Substitutions in a nanobody directed at the PLAT domain of phospholipase C

The target was the PLAT domain of phospholipase C from Paraclostridium bifermentans.

Target sequence: NEFNIVLKTADNKYAGTDDNVYFGFETNEGKKFEWKLDNAGNDFERNQVDNYILKTKDGEEVDINNISNYWIRKERLTSISDDWELSNFKLIANGKVIQQQDVNKVFTGNETYYINK

Starting nanobody, numbered sequentially along the chain: EVQLVESGGGLVQPGGSLRLSCAASGFTLRPGDNIHWVRRAPGKGEELVARIFILNANTYYADSVKGRFTISADISKNTAYLQMNSLRVEDTAVYYCARSGGPRGIFDGKRYFDHWGQGTLVTVSS

Computed backbone of the complex, before any changes:
Amino acid sequence: NEFNIVLKTADNKYAGTDDNVYFGFETNEGKKFEWKLDNAGNDFERNQVDNYILKTKDGEEVDINNISNYWIRKERLTSISDDWELSNFKLIANGKVIQQQDVNKVFTGNETYYINK
Amino acid sequence: EVQLVESGGGLVQPGGSLRLSCAASGFTLRPGDNIHWVRRAPGKGEELVARIFILNANTYYADSVKGRFTISADISKNTAYLQMNSLRVEDTAVYYCARSGGPRGIFDGKRYFDHWGQGTLVTVSS
Repeated sequence: NEFNIVLKTADNKYAGTDDNVYFGFETNEGKKFEWKLDNAGNDFERNQVDNYILKTKDGEEVDINNISNYWIRKERLTSISDDWELSNFKLIANGKVIQQQDVNKVFTGNETYYINK
Repeated sequence: EVQLVESGGGLVQPGGSLRLSCAASGFTLRPGDNIHWVRRAPGKGEELVARIFILNANTYYADSVKGRFTISADISKNTAYLQMNSLRVEDTAVYYCARSGGPRGIFDGKRYFDHWGQGTLVTVSS
């Protein structure tokens, strides 16, 4: 499978981050997938929209209807948090938007945000 | 130290009801946790029966039990439950509860259950 996640960093002073950001999901049977969101160039800058193409290992197929929850996870790169303010995201699978949400959340430290279906 | 303990199994007639409990000790159920009920019948593999996501109580049921079984959790008692109604002979199995914890690293499609119970036997018979 191929997924796109599109993330918008808020247009506020200090909203961007150099900390690590990950997207993941798990299936009803307990299988878990997670990717580091890392494009060439500067990721997660103030007021920036970042698009990530995510592929399963060896083309492994995942039934979208069998996904129980999704998450966005921030992880400190150093002992000092580079806080991140996420405005919204859009999750696209097979060319179709399958989830989107206005989030408006500041991620501090090491933090996981669970996306409700 | 960390345990999941199932209870509530037994012998019941078709059409009857049982309530299974899955008590956690040595750890606290957290919002990012899932509790699964899985069953094994003689000569058959594992079947996922039900799942609850602790954060929002979102549930999943196998088609074979949908409408008859209800999974729930009581955070204050650190316990998950499986209410089984309208039981059928084919529901006979050992029922296990299992925890899947929140994300702790990069995952590549593997199943992640970090705790399992010992199982409780449910026999549905005339």

Every gain, loss and neutral effect described here was a computational estimate, and the structures were likewise computed rather than measured.

The first round introduced D108N and G109S into the binder's CDR3, and the product was expected to be a far weaker binder. Originally D108 formed a salt bridge with target K57, and G109 paired its backbone with that of target K32. The variant could not be placed reliably on the target. Glycine tolerates backbone conformations that serine disfavors, so the pairing may have been disturbed, but neither substitution was isolated. The starting design remained the incumbent.

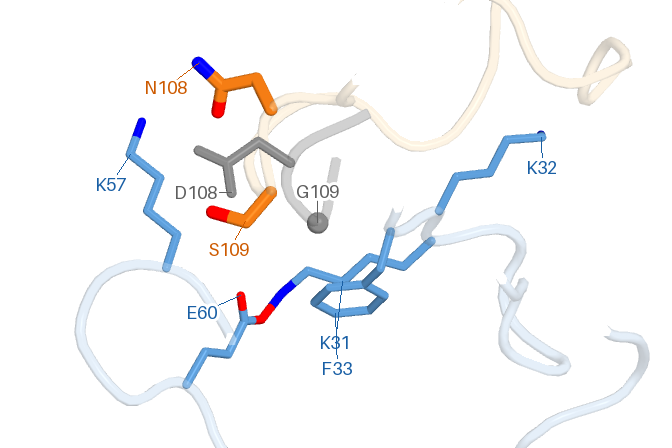
D108N and G109S near target K31, K32, F33, K57 and E60, with old side chains in gray, new ones in orange and target residues in blue. Only one of the repeated predictions is pictured each time, with dashes for its possible hydrogen bonds; only those that persist from model to model count as bonds in the text.

Round two combined N34F in CDR1 with R104S and K110E in CDR3. By the model, this variant was far less likely to bind, and it was discarded. In the incumbent, N34 hydrogen-bonded to target E26, K110 paired with the backbone of target K32, and R104 had no lasting contact. Again no dependable complex emerged. Phenylalanine cannot replace the bond to E26, which offered one possible explanation.

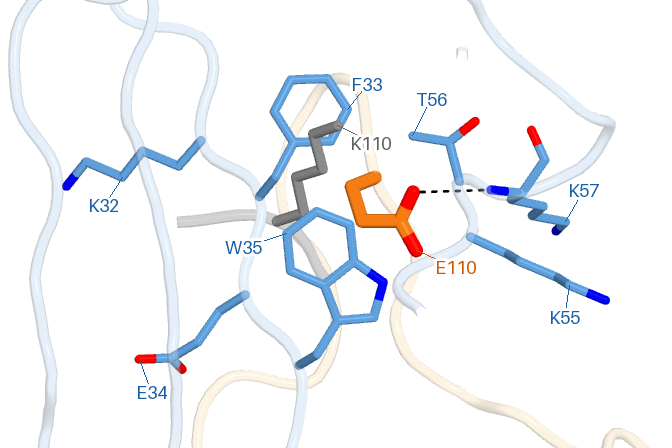
K110E, with the old binder superimposed on the new pose, near target K32 to W35 and K55 to K57.

Round three paired F107Y with K110E and left predicted affinity about the same, so the incumbent stood. Like phenylalanine, Y107 lay against target K32, F33, E34 and W71 and bonded to the E34 backbone. E110 retained the main-chain bond to target K32, which probably explained why a charge reversal was tolerated. This also made K110E an unlikely sole cause of the previous loss.

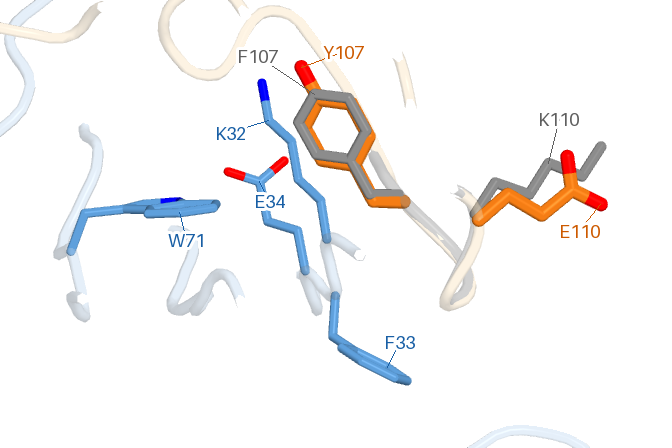
F107Y and K110E beside target K32, F33, E34 and W71.

In round four, L55F in CDR2 accompanied G105K and R111Y in CDR3. The set was expected to reduce affinity, though with some doubt, and was not kept. F55 rested on target Y114 as leucine had, and position 105 still only grazed target E34 and R73. Y111 exchanged arginine's bond to the backbone of target E29 for broader packing along E29 to K31. Elsewhere, binder F53 lost contact with target Y114, and P103 with target R73. No single substitution could be held responsible.

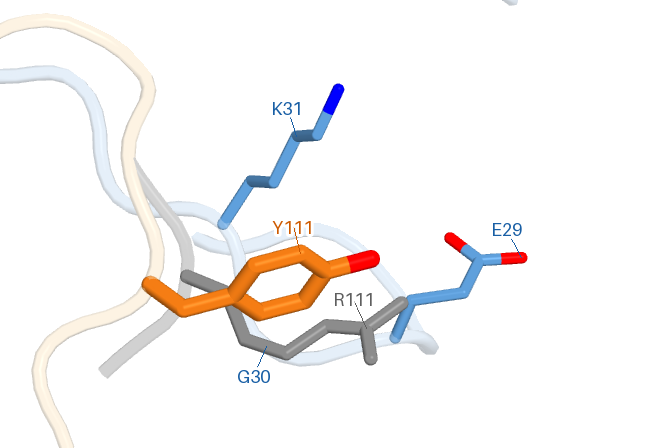
R111Y alongside target E29, G30 and K31.

Round five tested N56F alone in CDR2, with essentially no change in expected affinity. Asparagine had hydrogen-bonded to target N116, whereas phenylalanine spread over target Y114, I115 and N116. Binder R51 gained a salt bridge to target E26, but G101 lost its bond to target K32 and P103 its contact with Y114. Gains and losses appeared to cancel, and the incumbent was retained.

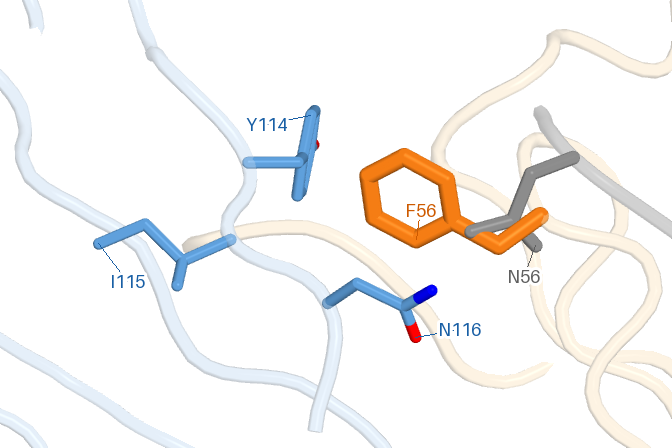
N56F beside target Y114, I115 and N116.

Round six brought together N34L in CDR1 and G102Y and P103Q in CDR3, giving what was expected to be a weaker binder. L34 touched target E26 and S68 but offered no hydrogen bond. Where glycine had made little contact, Y102 covered target W71, R73, T112 and Y114 and bonded to R73. It took over the patch formerly occupied by P103, while Q103 merely brushed target K32. In CDR2, F53 and L55 lost target Y114 and N56 lost its bond to N116, suggesting that one loop had gained contacts at another's expense. The variant was dropped.

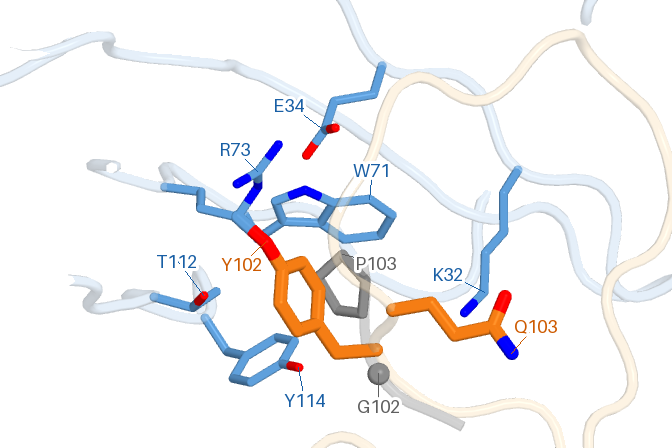
G102Y and P103Q among target K32, E34, W71, R73, T112 and Y114.

In round seven, N34S in CDR1 was expected to enhance affinity slightly and was adopted. Serine preserved the hydrogen bond to target E26 with a shorter side chain. Binder R51 gave up a bond to target N28 and gained a salt bridge with E26 and a bond to S68, while Y112 ceased to lie against target K32. A small polar residue plausibly satisfied the glutamate while leaving room for the arginine.

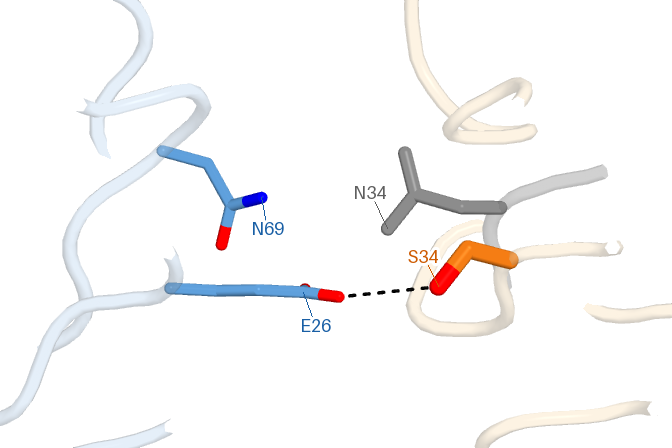
N34S near target E26 and N69.

The CDR3 substitution F107N, in round eight, made binding less likely by the model and was not retained. N107 kept the backbone bond to target E34, but the ring's packing along K32 to E34 and on W71 gave way to contact with target W35 and a bond to the K55 backbone. Binder R51 also lost its packing against target E26. Since tyrosine had been tolerated here, the position seemed to need a broad aromatic surface against the target strand.

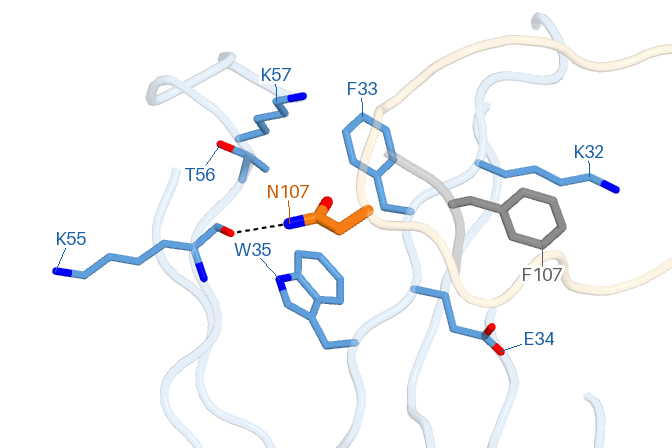
F107N with target K32 to W35 and K55 to K57.

Round nine joined N56F in CDR2 to K110E and Y112S in CDR3. The result was expected to be a far stronger binder and became the incumbent. F56 replaced asparagine's bond to target N116 with packing across N69, Y114, I115 and N116, and binder N58 now supplied a bond to N116. E110 kept the backbone pairing with target K32, and its charge may have suited that lysine-bearing strand. Y112 had scarcely reached target G30, and S112 made no persistent contact. Binder F107 lost touch with target W71. Because N56F and K110E had each appeared in neutral rounds, the gain may have depended on their combination, on Y112S or on the S34 background; the contacts did not explain its size.

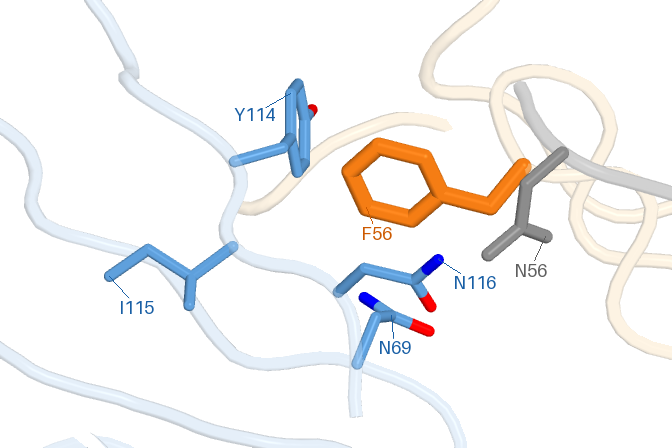
N56F against target N69, Y114, I115 and N116.

Predicted affinity hardly moved with I106N, the CDR3 substitution of round ten, and the incumbent stayed. Isoleucine had leaned on target Y22, whereas asparagine only skimmed Y22, E34 and K36. That hydrophobic contact therefore seemed to contribute little.

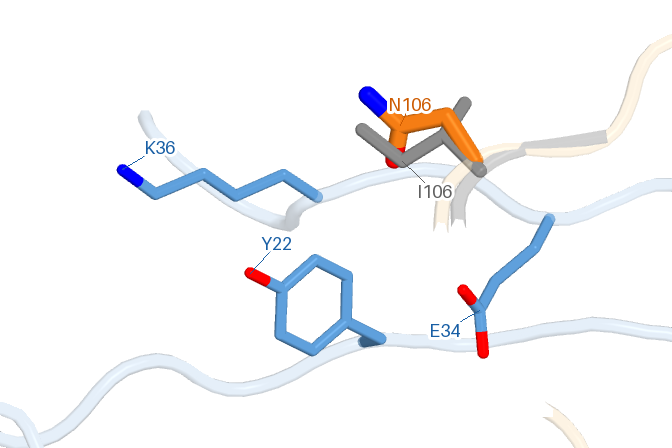
I106N near target Y22, E34 and K36.

Round eleven made E110D in CDR3, which was expected to reduce affinity slightly and was set aside. Both residues carried a negative charge and bonded through the backbone to target K32. Glutamate's longer reach may have been useful near the target's lysines, but the contacts gave no clear reason for the difference.

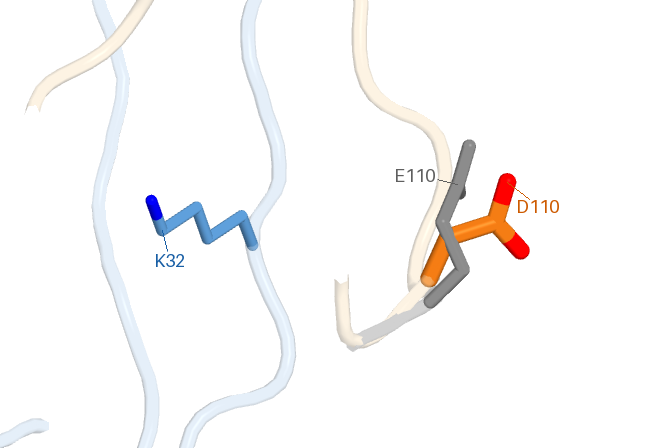
E110D beside target K32.

With F53S in CDR2, round twelve produced a design expected to be a weaker binder, so phenylalanine was kept. Its ring had rested on target N69 and Y114, while serine barely reached N69. Binder R51 also lost its bond to the backbone of target N28 and its packing on E29 and G30. The ring apparently both covered the target surface and helped position the nearby arginine.

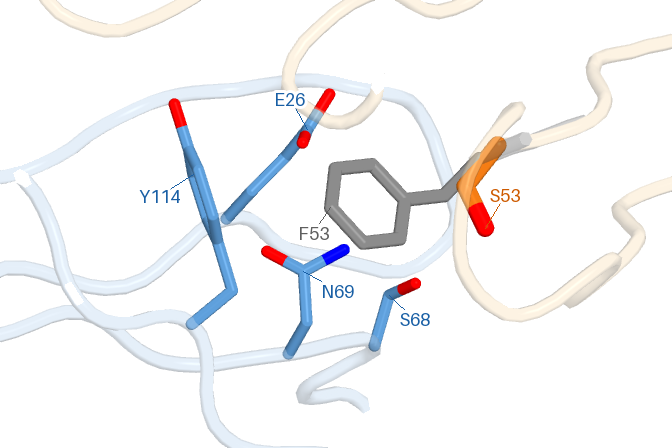
F53S among target E26, S68, N69 and Y114.

Round thirteen tested R111Y alone in CDR3. The model rated the variant slightly more likely to bind, and it became the incumbent. Arginine had lain along target G30 and K31; tyrosine extended that contact to E29, and binder S112 settled against target K32. A flat ring may have fitted this glycine-containing stretch better, while removing a positive charge near K31. The probable loss in round four thus more plausibly reflected the accompanying substitutions or the earlier background.

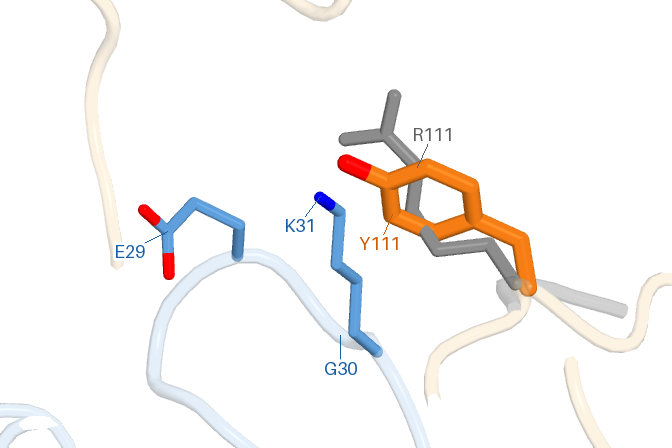
R111Y against target E29, G30 and K31.

In round fourteen, the CDR3 pair F107Y and D108N was expected to enhance affinity, and both were carried forward. Y107 maintained the packing on target K32 and F33 and the backbone bond to E34, and added packing against E34. N108 stayed against target K57, giving up aspartate's bond to its backbone but no longer placing a negative charge near target E60. Wider packing or relieved repulsion could each have contributed. The result also pointed toward G109S as the likelier problem in round one, although the background had changed.

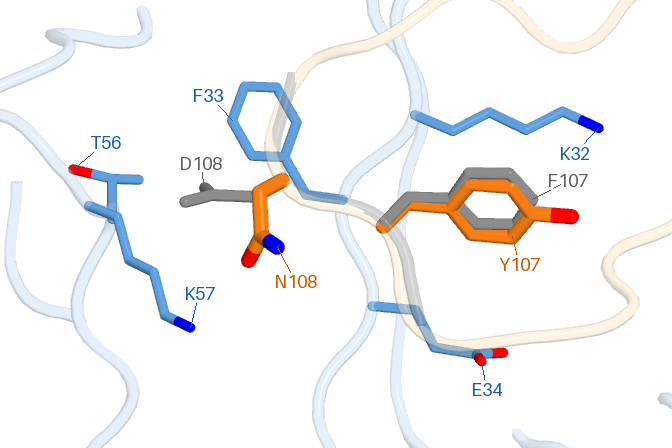
F107Y and D108N with target K32, F33, E34, T56 and K57.

Round fifteen combined L55P in CDR2 with R104T and N108D in CDR3. Binding became less likely by the model, and the incumbent held. Proline lost leucine's contact with target Y114, while position 104 remained marginal beside target R73. D108 recovered the bond to the backbone of target K57, and binder R51 gained a bond to target N69 but lost its packing on E26. Uncovering Y114 and restoring a negative charge were both plausible costs, but their effects could not be separated.

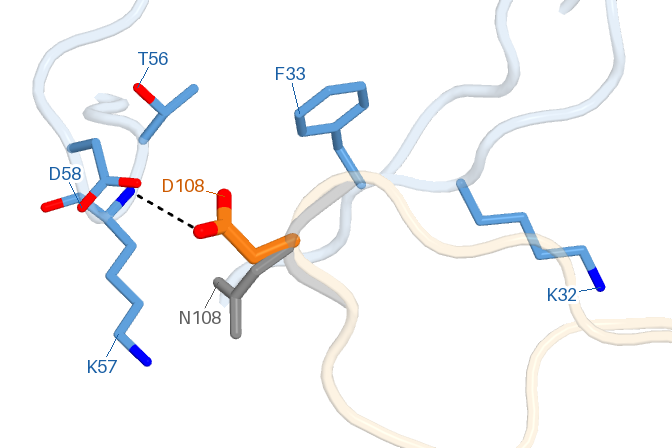
N108D near target K32, F33, T56, K57 and D58.

The best design overall came from round fourteen. It carried N34S, N56F, F107Y, D108N, K110E, R111Y and Y112S, had a confidently modelled interface, and was expected to be a far stronger binder than the starting nanobody.

Final sequence: EVQLVESGGGLVQPGGSLRLSCAASGFTLRPGDSIHWVRRAPGKGEELVARIFILFANTYYADSVKGRFTISADISKNTAYLQMNSLRVEDTAVYYCARSGGPRGIYNGEYSFDHWGQGTLVTVSS

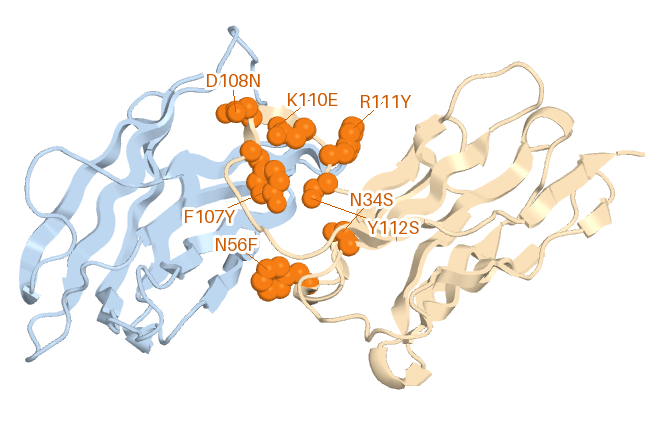
The whole final complex, with the target in pale blue, the binder in pale orange and side chains that differ from the start as orange spheres.

Taken together, the predictions favored a binder whose CDR3 paired its backbone with the target strand at K32 and E34, through positions 107, 109 and 110. That arrangement was best served by an aromatic residue at 107, glycine retained at 109, glutamate in slight preference to aspartate at 110, and tyrosine at 111. Neutral asparagine at 108 and serine at 112 were favored only as parts of combinations. A second patch, around target N69 and Y114, called for hydrophobic cover from binder F53, L55, F56 and P103, with the clearest evidence for F53. Target E26 was best met by a small hydrogen-bonding residue at binder position 34 and a salt bridge from R51, whereas position 106 tolerated a polar replacement. The predictions argued against trading the rings at 53 or 107 for small polar side chains. Less certainly, because these were tested only alongside other substitutions, they also argued against bulky hydrophobic residues at 34, proline at 55, serine at 109 and remodelling of G102 and P103.